Mutating a nanobody against a Klebsiella BapA prefix-like domain

The target is a BapA/Bap/LapF family prefix-like domain-containing protein from Klebsiella pneumoniae, possibly just one domain of it: MKNINITAKDTGVKYTVDGNLVNLNTQSVVVLHIKREDISSFSRQGNDLVLKINDGSTLTLKDFFVNDANGHHSDLVLQDDDSGALWWLEGAGTSDAHYSLISDI

The starting binder is a nanobody (VHH): QVQLVESGGGLVQAGGSLRLSCAASGFTVDDYLTAWYRQAPGKEREWVAAILPGSPFTKYADSVKGRFTISRDNAKNTVYLQMNSLKPEDTAVYYCYVRNSGRYWGQGTQVTVSA

Co-folded model of the target and the binder:
Amino acid sequence: MKNINITAKDTGVKYTVDGNLVNLNTQSVVVLHIKREDISSFSRQGNDLVLKINDGSTLTLKDFFVNDANGHHSDLVLQDDDSGALWWLEGAGTSDAHYSLISDI
Amino acid sequence: QVQLVESGGGLVQAGGSLRLSCAASGFTVDDYLTAWYRQAPGKEREWVAAILPGSPFTKYADSVKGRFTISRDNAKNTVYLQMNSLKPEDTAVYYCYVRNSGRYWGQGTQVTVSA
């Protein structure tokens, strides 16, 4: 996957990576330039978030569920590049996980 | 229980600035998504800005981008909306919104921008 945008929660530093395995060195907001319908599933594997893409590939966000001192883990946002809509994965790692449109929350 | 109290609204000339405050009680504001909405008379309530939990990640409606800044002060358990370069079309009641186990709205604060 290309153009993965990462914002570190503690510093606000932004960077971009490409690949199918992303090591999160600190709690981060991860923005993927992909539509919700192009992700077939997501699951928690230990501390990692694993996304299965409709093209048969996977994306692993390592340490996504590692908490900071305040009990916050990382966040996933999907950006629809056609509309600019941002979908936040609310409740990641729980049975209530779902996408919420940030502009309609 | 959960309570949101907005303040800082008022009458200002076009080009002026205002800072809105949303003081929260009954929960820790940094743990939840917080947003500002606004509603002009006869119009639907529209989203203005949001800030994600535990994070400096912010997003803005196109109509306010570059002029408005949402921020959070965890020591005061308060979310702010700094509004610069105000225009008459920014005239509305501004509402603080929090998403936790429920959806919570403040009472609203009136912002009036005169030409």

Residues are numbered sequentially along each chain, with no antibody numbering scheme. The site on the target combines a largely hydrophobic strand surface (Val29, Val31, Leu86, Trp88) with Glu90, the loop residues Lys9 and His72, and the tail ending at Ile105. All structures and effects here come from computation, not experiment. Each mutant is made from and compared with the working design, the best one so far.

What happens with D30N and D31N together? In the binder's CDR1, Asp30 grazes the target's His72 and Asp31 hydrogen-bonds to it. The mutant is predicted to bind more weakly. The asparagines keep those contacts, but the binder's Pro53 loses its backbone hydrogen bond to the target's Lys9. Removing negative charge near His72 and Lys9 may be the cost, though the mutations cannot be judged separately.

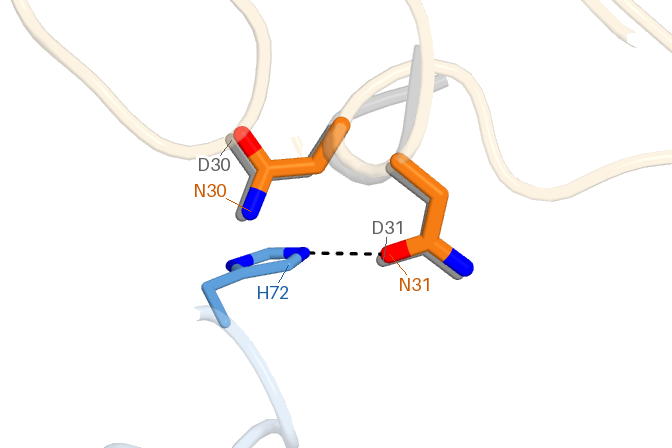
D30N and D31N beside the target's His72, with old side chains gray, new ones orange and target residues blue, as in all the close-ups. The close-ups each come from a single predicted structure, whose polar contacts are dashed; only those that persist from model to model count as bonds in the text.

What does R99G do? Arg99, in CDR3, forms a salt bridge with the target's Glu90 and lies against Ile105. Predicted affinity is far lower, and the mutant cannot be placed reliably on the target. Glycine probably fails because it offers neither arginine's long reach nor its polar tip. The starting design remains the working design.

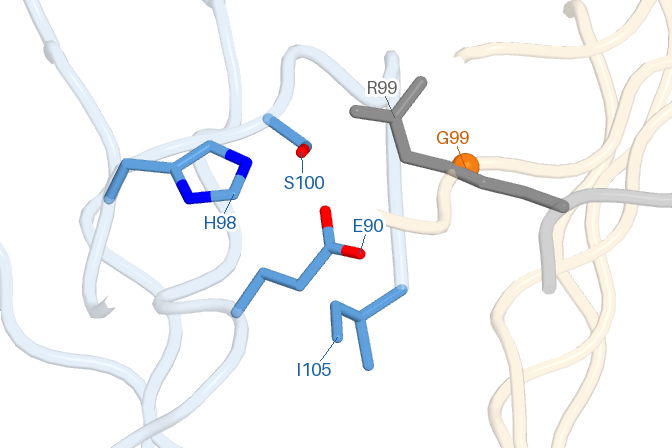
R99G with the target's Glu90, His98, Ser100 and Ile105.

How does P53L fare? Pro53, in CDR2, rests on the target's Trp88 and hydrogen-bonds through its backbone to Lys9. The mutation is predicted to diminish binding sharply, leaving no dependable model of the complex. Leucine is hydrophobic too, but it is bulkier and lacks the ring that likely holds this loop in shape.

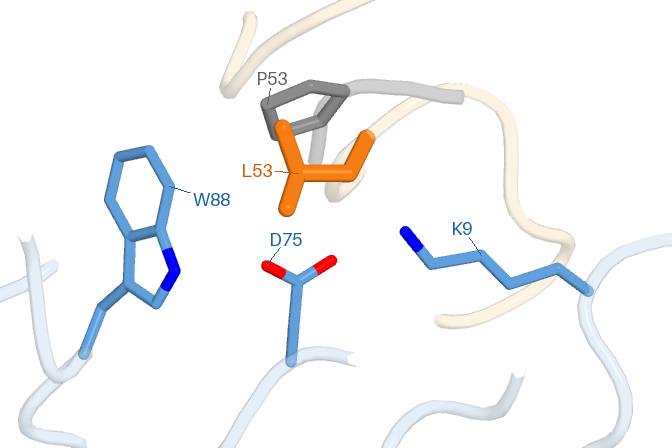
P53L with the target's Lys9, Asp75 and Trp88.

What about F57M? The CDR2 residue Phe57 covers the target's Val29 and Val31. This mutant is predicted to bind much more weakly, and its position on the target is uncertain. A flat, rigid ring may cover the valines better than a flexible methionine can.

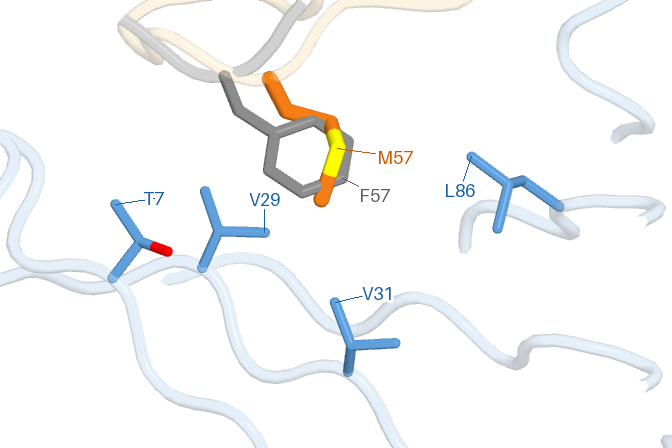
F57M with the target's Thr7, Val29, Val31 and Leu86.

What follows from L52Y? Leu52, also in CDR2, nestles against the target's Val29 and Trp88. Predicted affinity is much lower, with no trustworthy binding arrangement. Tyrosine plausibly brings too much bulk, along with a hydroxyl, into a hydrophobic spot.

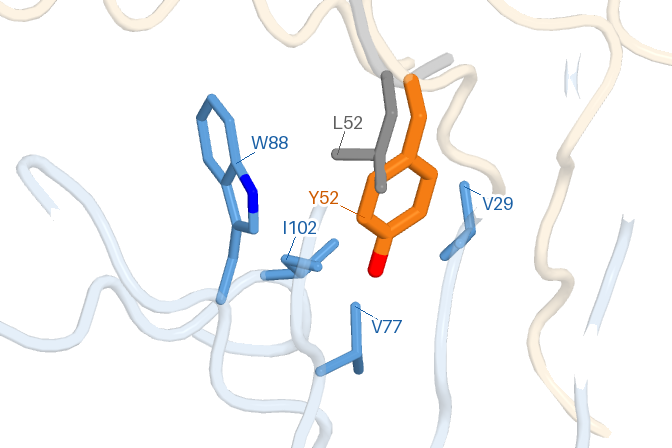
L52Y with the target's Val29, Val77, Trp88 and Ile102.

What is the effect of G54F? Gly54 of CDR2 only brushes the target's Lys9 and His72. The mutation is predicted to diminish binding, and the complex is no longer modelled with confidence. One possible reason is that phenylalanine adds a ring with no hydrogen-bonding group to offer these polar neighbours.

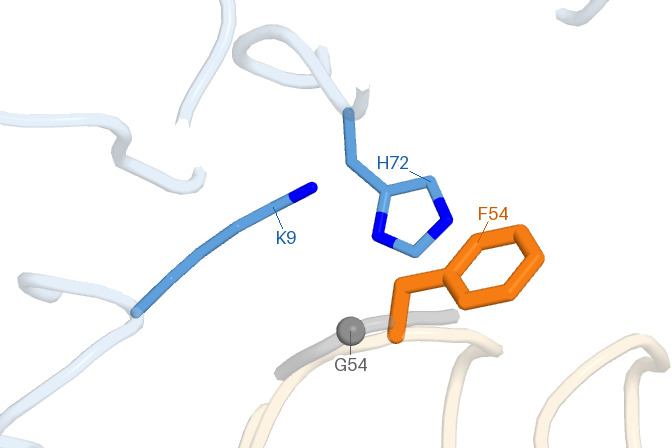
G54F with the target's Lys9 and His72.

What does P53G do to the binder's proline, which meets the target's Trp88 and Lys9? The mutant is predicted to bind more weakly. Gly53 hardly reaches Trp88, and the nanobody settles differently. Its Asp30 replaces Asp31 as the partner of His72, its Leu33 and Leu52 reach the target's Ile102, and the Leu52–Val29 and Ser55–Lys9 contacts vanish. A looser loop probably holds CDR2 less well against the site.

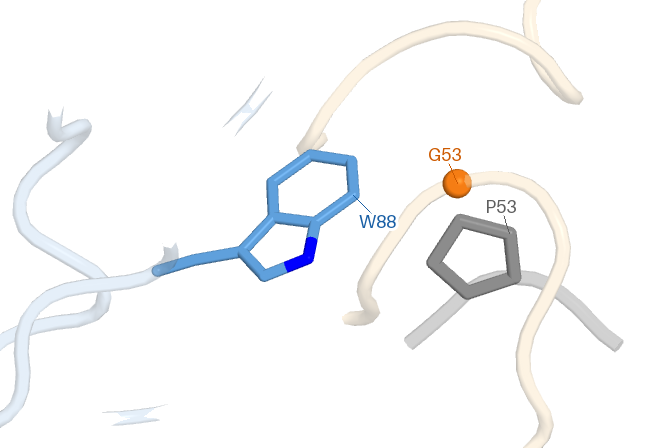
P53G with the target's Trp88.

How do L33P and G54V fare together? Leu33, in CDR1, touches the target's Trp88 and Ile105, while Gly54 skims Lys9 and His72. Predicted affinity is far lower, and no reliable complex emerges. Proline could distort the backbone and branched valine could strain the CDR2 turn, but either or both may be responsible.

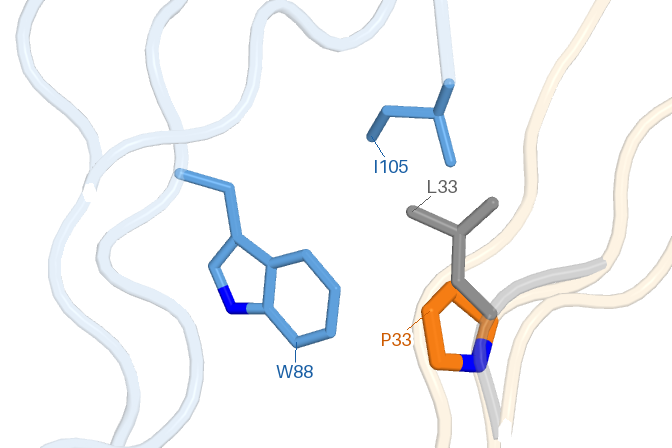
L33P, laid onto the earlier design's pose, with the target's Trp88 and Ile105.

What about D31T with R99W? The binder's Asp31 hydrogen-bonds to the target's His72, and its Arg99 engages Glu90 and Ile105. The pair is predicted to diminish binding greatly, and the mutant finds no convincing placement. Losing arginine may explain this, as with R99G, although the threonine's share is unknown.

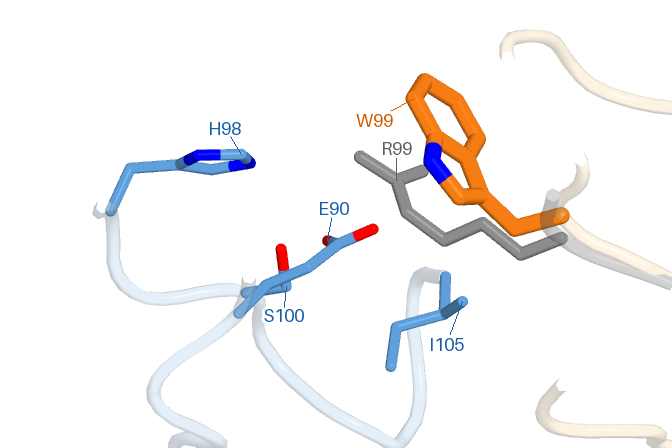
R99W, laid onto the earlier design's pose, with the target's Glu90, His98, Ser100 and Ile105.

What happens when P53M replaces the binder's proline beside the target's Trp88 and Lys9? The mutant is predicted to bind far more weakly, again without a dependable complex. Leucine, glycine and methionine all fall short here, the larger ones most severely, which suggests that the position needs both rigidity and compactness.

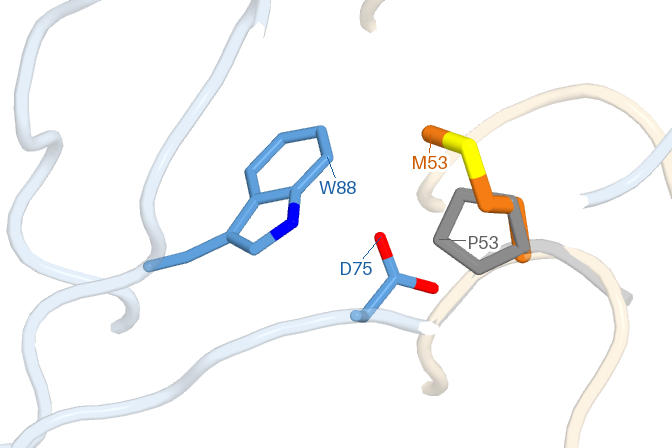
P53M with the target's Asp75 and Trp88.

What do P56N and K59T do together? In CDR2, Pro56 leans on the target's Lys9, and Lys59 on Leu86. They are predicted to boost binding greatly, and this mutant becomes the working design. Thr59 still touches Leu86, while Asn56 has no consistent partner in this model. Elsewhere, the binder's Tyr37 hydrogen-bonds to the backbone of the target's Asp104, and Arg99 trades its Glu90 salt bridge for hydrogen bonds to the backbone of Leu101 and Ile102. A short, uncharged threonine may suit Leu86, and removing Pro56 may relax the loop, but neither mutation can be credited alone.

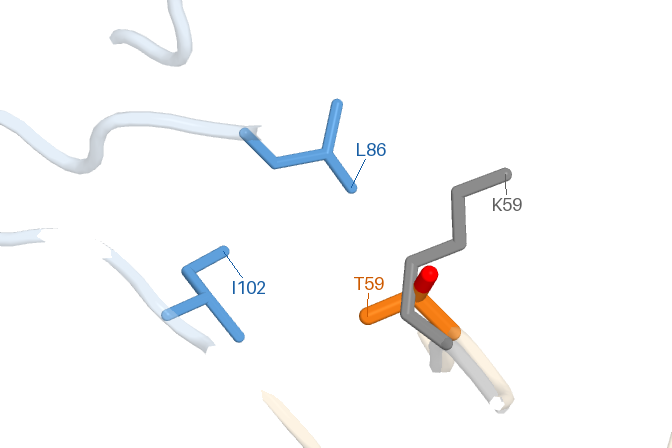
K59T with the target's Leu86 and Ile102.

How does the new working design respond to D30Y and S55W? Its Asp30 makes slight contact with the target's His72, and Ser55, in CDR2, sits against Lys9. Predicted affinity is much lower, and the binding arrangement becomes uncertain. Large aromatic groups may crowd the target's loops, though the effect cannot be assigned to one of them.

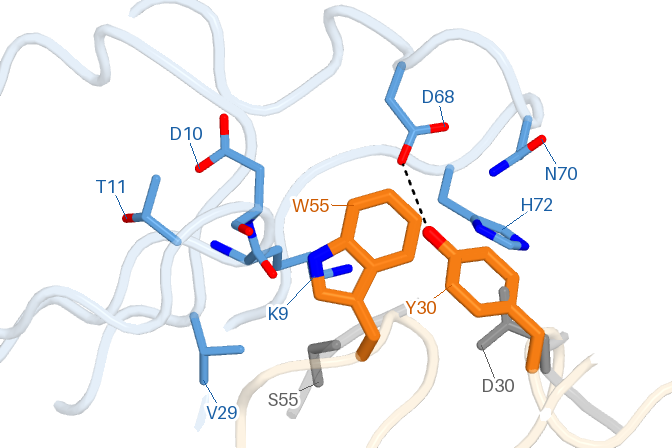
D30Y and S55W with the target's Lys9, Asp10, Thr11, Val29, Asp68, Asn70 and His72.

What is the effect of L33Y? In the working design, Leu33 contacts the target's Trp88 and Ile102. The mutant is predicted to bind more tightly and takes over as the working design. Tyr33 lies against Trp88 and Ile105 and hydrogen-bonds to the backbone of Ile102. The binder's Tyr97 regains a hydrogen bond to the Ile105 backbone, and Arg99 recovers Glu90 and Ile105, while the Tyr37–Asp104, Leu52–Val29 and Pro53–Lys9 contacts go. Tyrosine probably suits the target's tail because its ring meets hydrophobic side chains while its hydroxyl can reach exposed backbone.

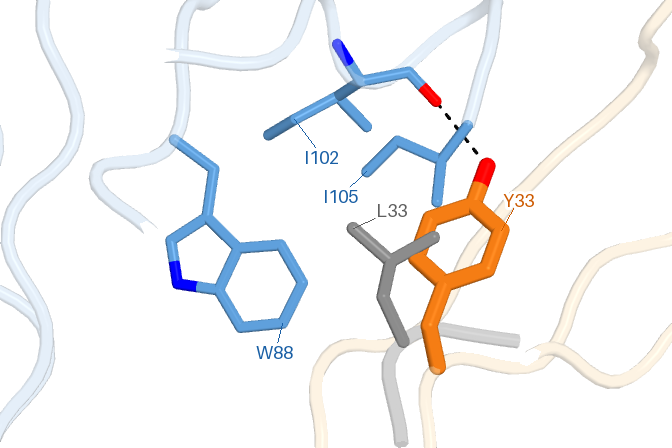
L33Y with the target's Trp88, Ile102 and Ile105.

What follows from G54H? The binder's Gly54 still makes only glancing contact with the target's Lys9 and His72. Predicted affinity is higher, so the mutation joins the working design. His54 rests against His72 and hydrogen-bonds to it, while the binder's Asp31 gives up its own bond to His72 and Tyr33 leaves Trp88. Histidine's polar ring likely supplies what phenylalanine and valine could not, although those were tried in the starting design.

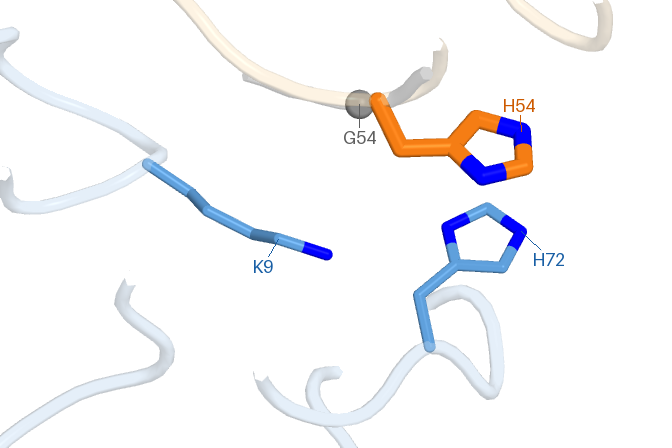
G54H with the target's Lys9 and His72.

What about L52F with Y97R? The binder's Leu52 now touches the target's Trp88 and Ile102, and Tyr97, in CDR3, lies against Ile105 and hydrogen-bonds to its backbone. This mutant is predicted to bind more weakly and is set aside. Phe52 keeps leucine's partners and adds Val77, but Arg97 finds no lasting partner. The binder's Tyr33, Trp47 and Phe57 gain contacts with Trp88, Ile102 and Thr7 respectively, while Asn56 loses a contact it has by now formed with Gly12. Losing the grip on Ile105 may outweigh the gains, though a ring at position 52 could also be costly, as L52Y suggests.

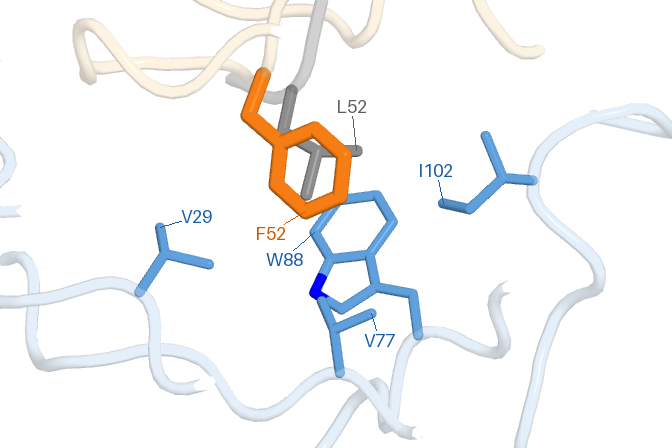
L52F with the target's Val29, Val77, Trp88 and Ile102.

What does S55G do? The binder's Ser55 sits against the target's Lys9. The mutation is predicted to diminish binding severely. Gly55 scarcely reaches Lys9, and both Tyr33 and Tyr97 of the binder let go of Ile105, although its Trp47 gains a contact with Asp104. The local change does not explain these distant losses, but serine may steady CDR2 and so help orient the whole nanobody.

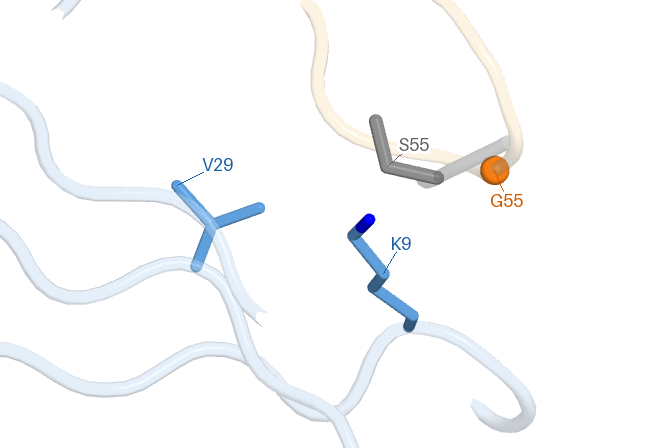
S55G with the target's Lys9 and Val29.

The best design overall carries L33Y, G54H, P56N and K59T. It is predicted to bind far more tightly than the starting design, with a confidently modelled interface, and its sequence is: QVQLVESGGGLVQAGGSLRLSCAASGFTVDDYYTAWYRQAPGKEREWVAAILPHSNFTTYADSVKGRFTISRDNAKNTVYLQMNSLKPEDTAVYYCYVRNSGRYWGQGTQVTVSA

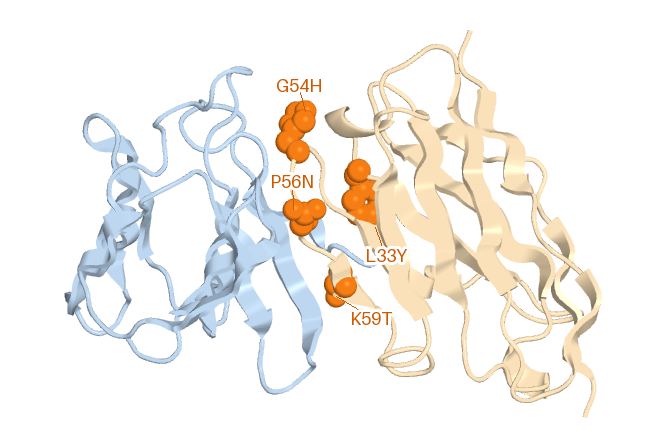
The whole final complex, with the target pale blue, the binder pale orange and the side chains that differ from the start as orange spheres.

On the target's strands, the predictions favor closely fitted hydrophobic cover from the binder: Leu52 and a rigid Pro53 on Trp88, and an aromatic Phe57 over Val29 and Val31. Along the target's tail, they favor side chains that combine nonpolar contact with hydrogen bonding or charge: Tyr33 at Ile102 and Ile105, Tyr97 at Ile105, and Arg99 spanning Ile105 and Glu90, with the framework's Trp47 against Ser103.

Toward the target's loops, the predictions favor polar residues, with the binder's His54 on His72 and a small Ser55 on Lys9. They also favor Asn56 and Thr59 as a pair, the former finally meeting Gly12 and the backbone of Lys9, the latter Leu86. They argue against replacing Pro53, Phe57 or Arg99, and against tyrosine at 52, phenylalanine at 54 or glycine at 55. Neutralizing Asp30 and Asp31, proline at 33, valine at 54, bulky rings at 30 and 55, and arginine at 97 also look unfavorable, though each was seen only in a double mutant.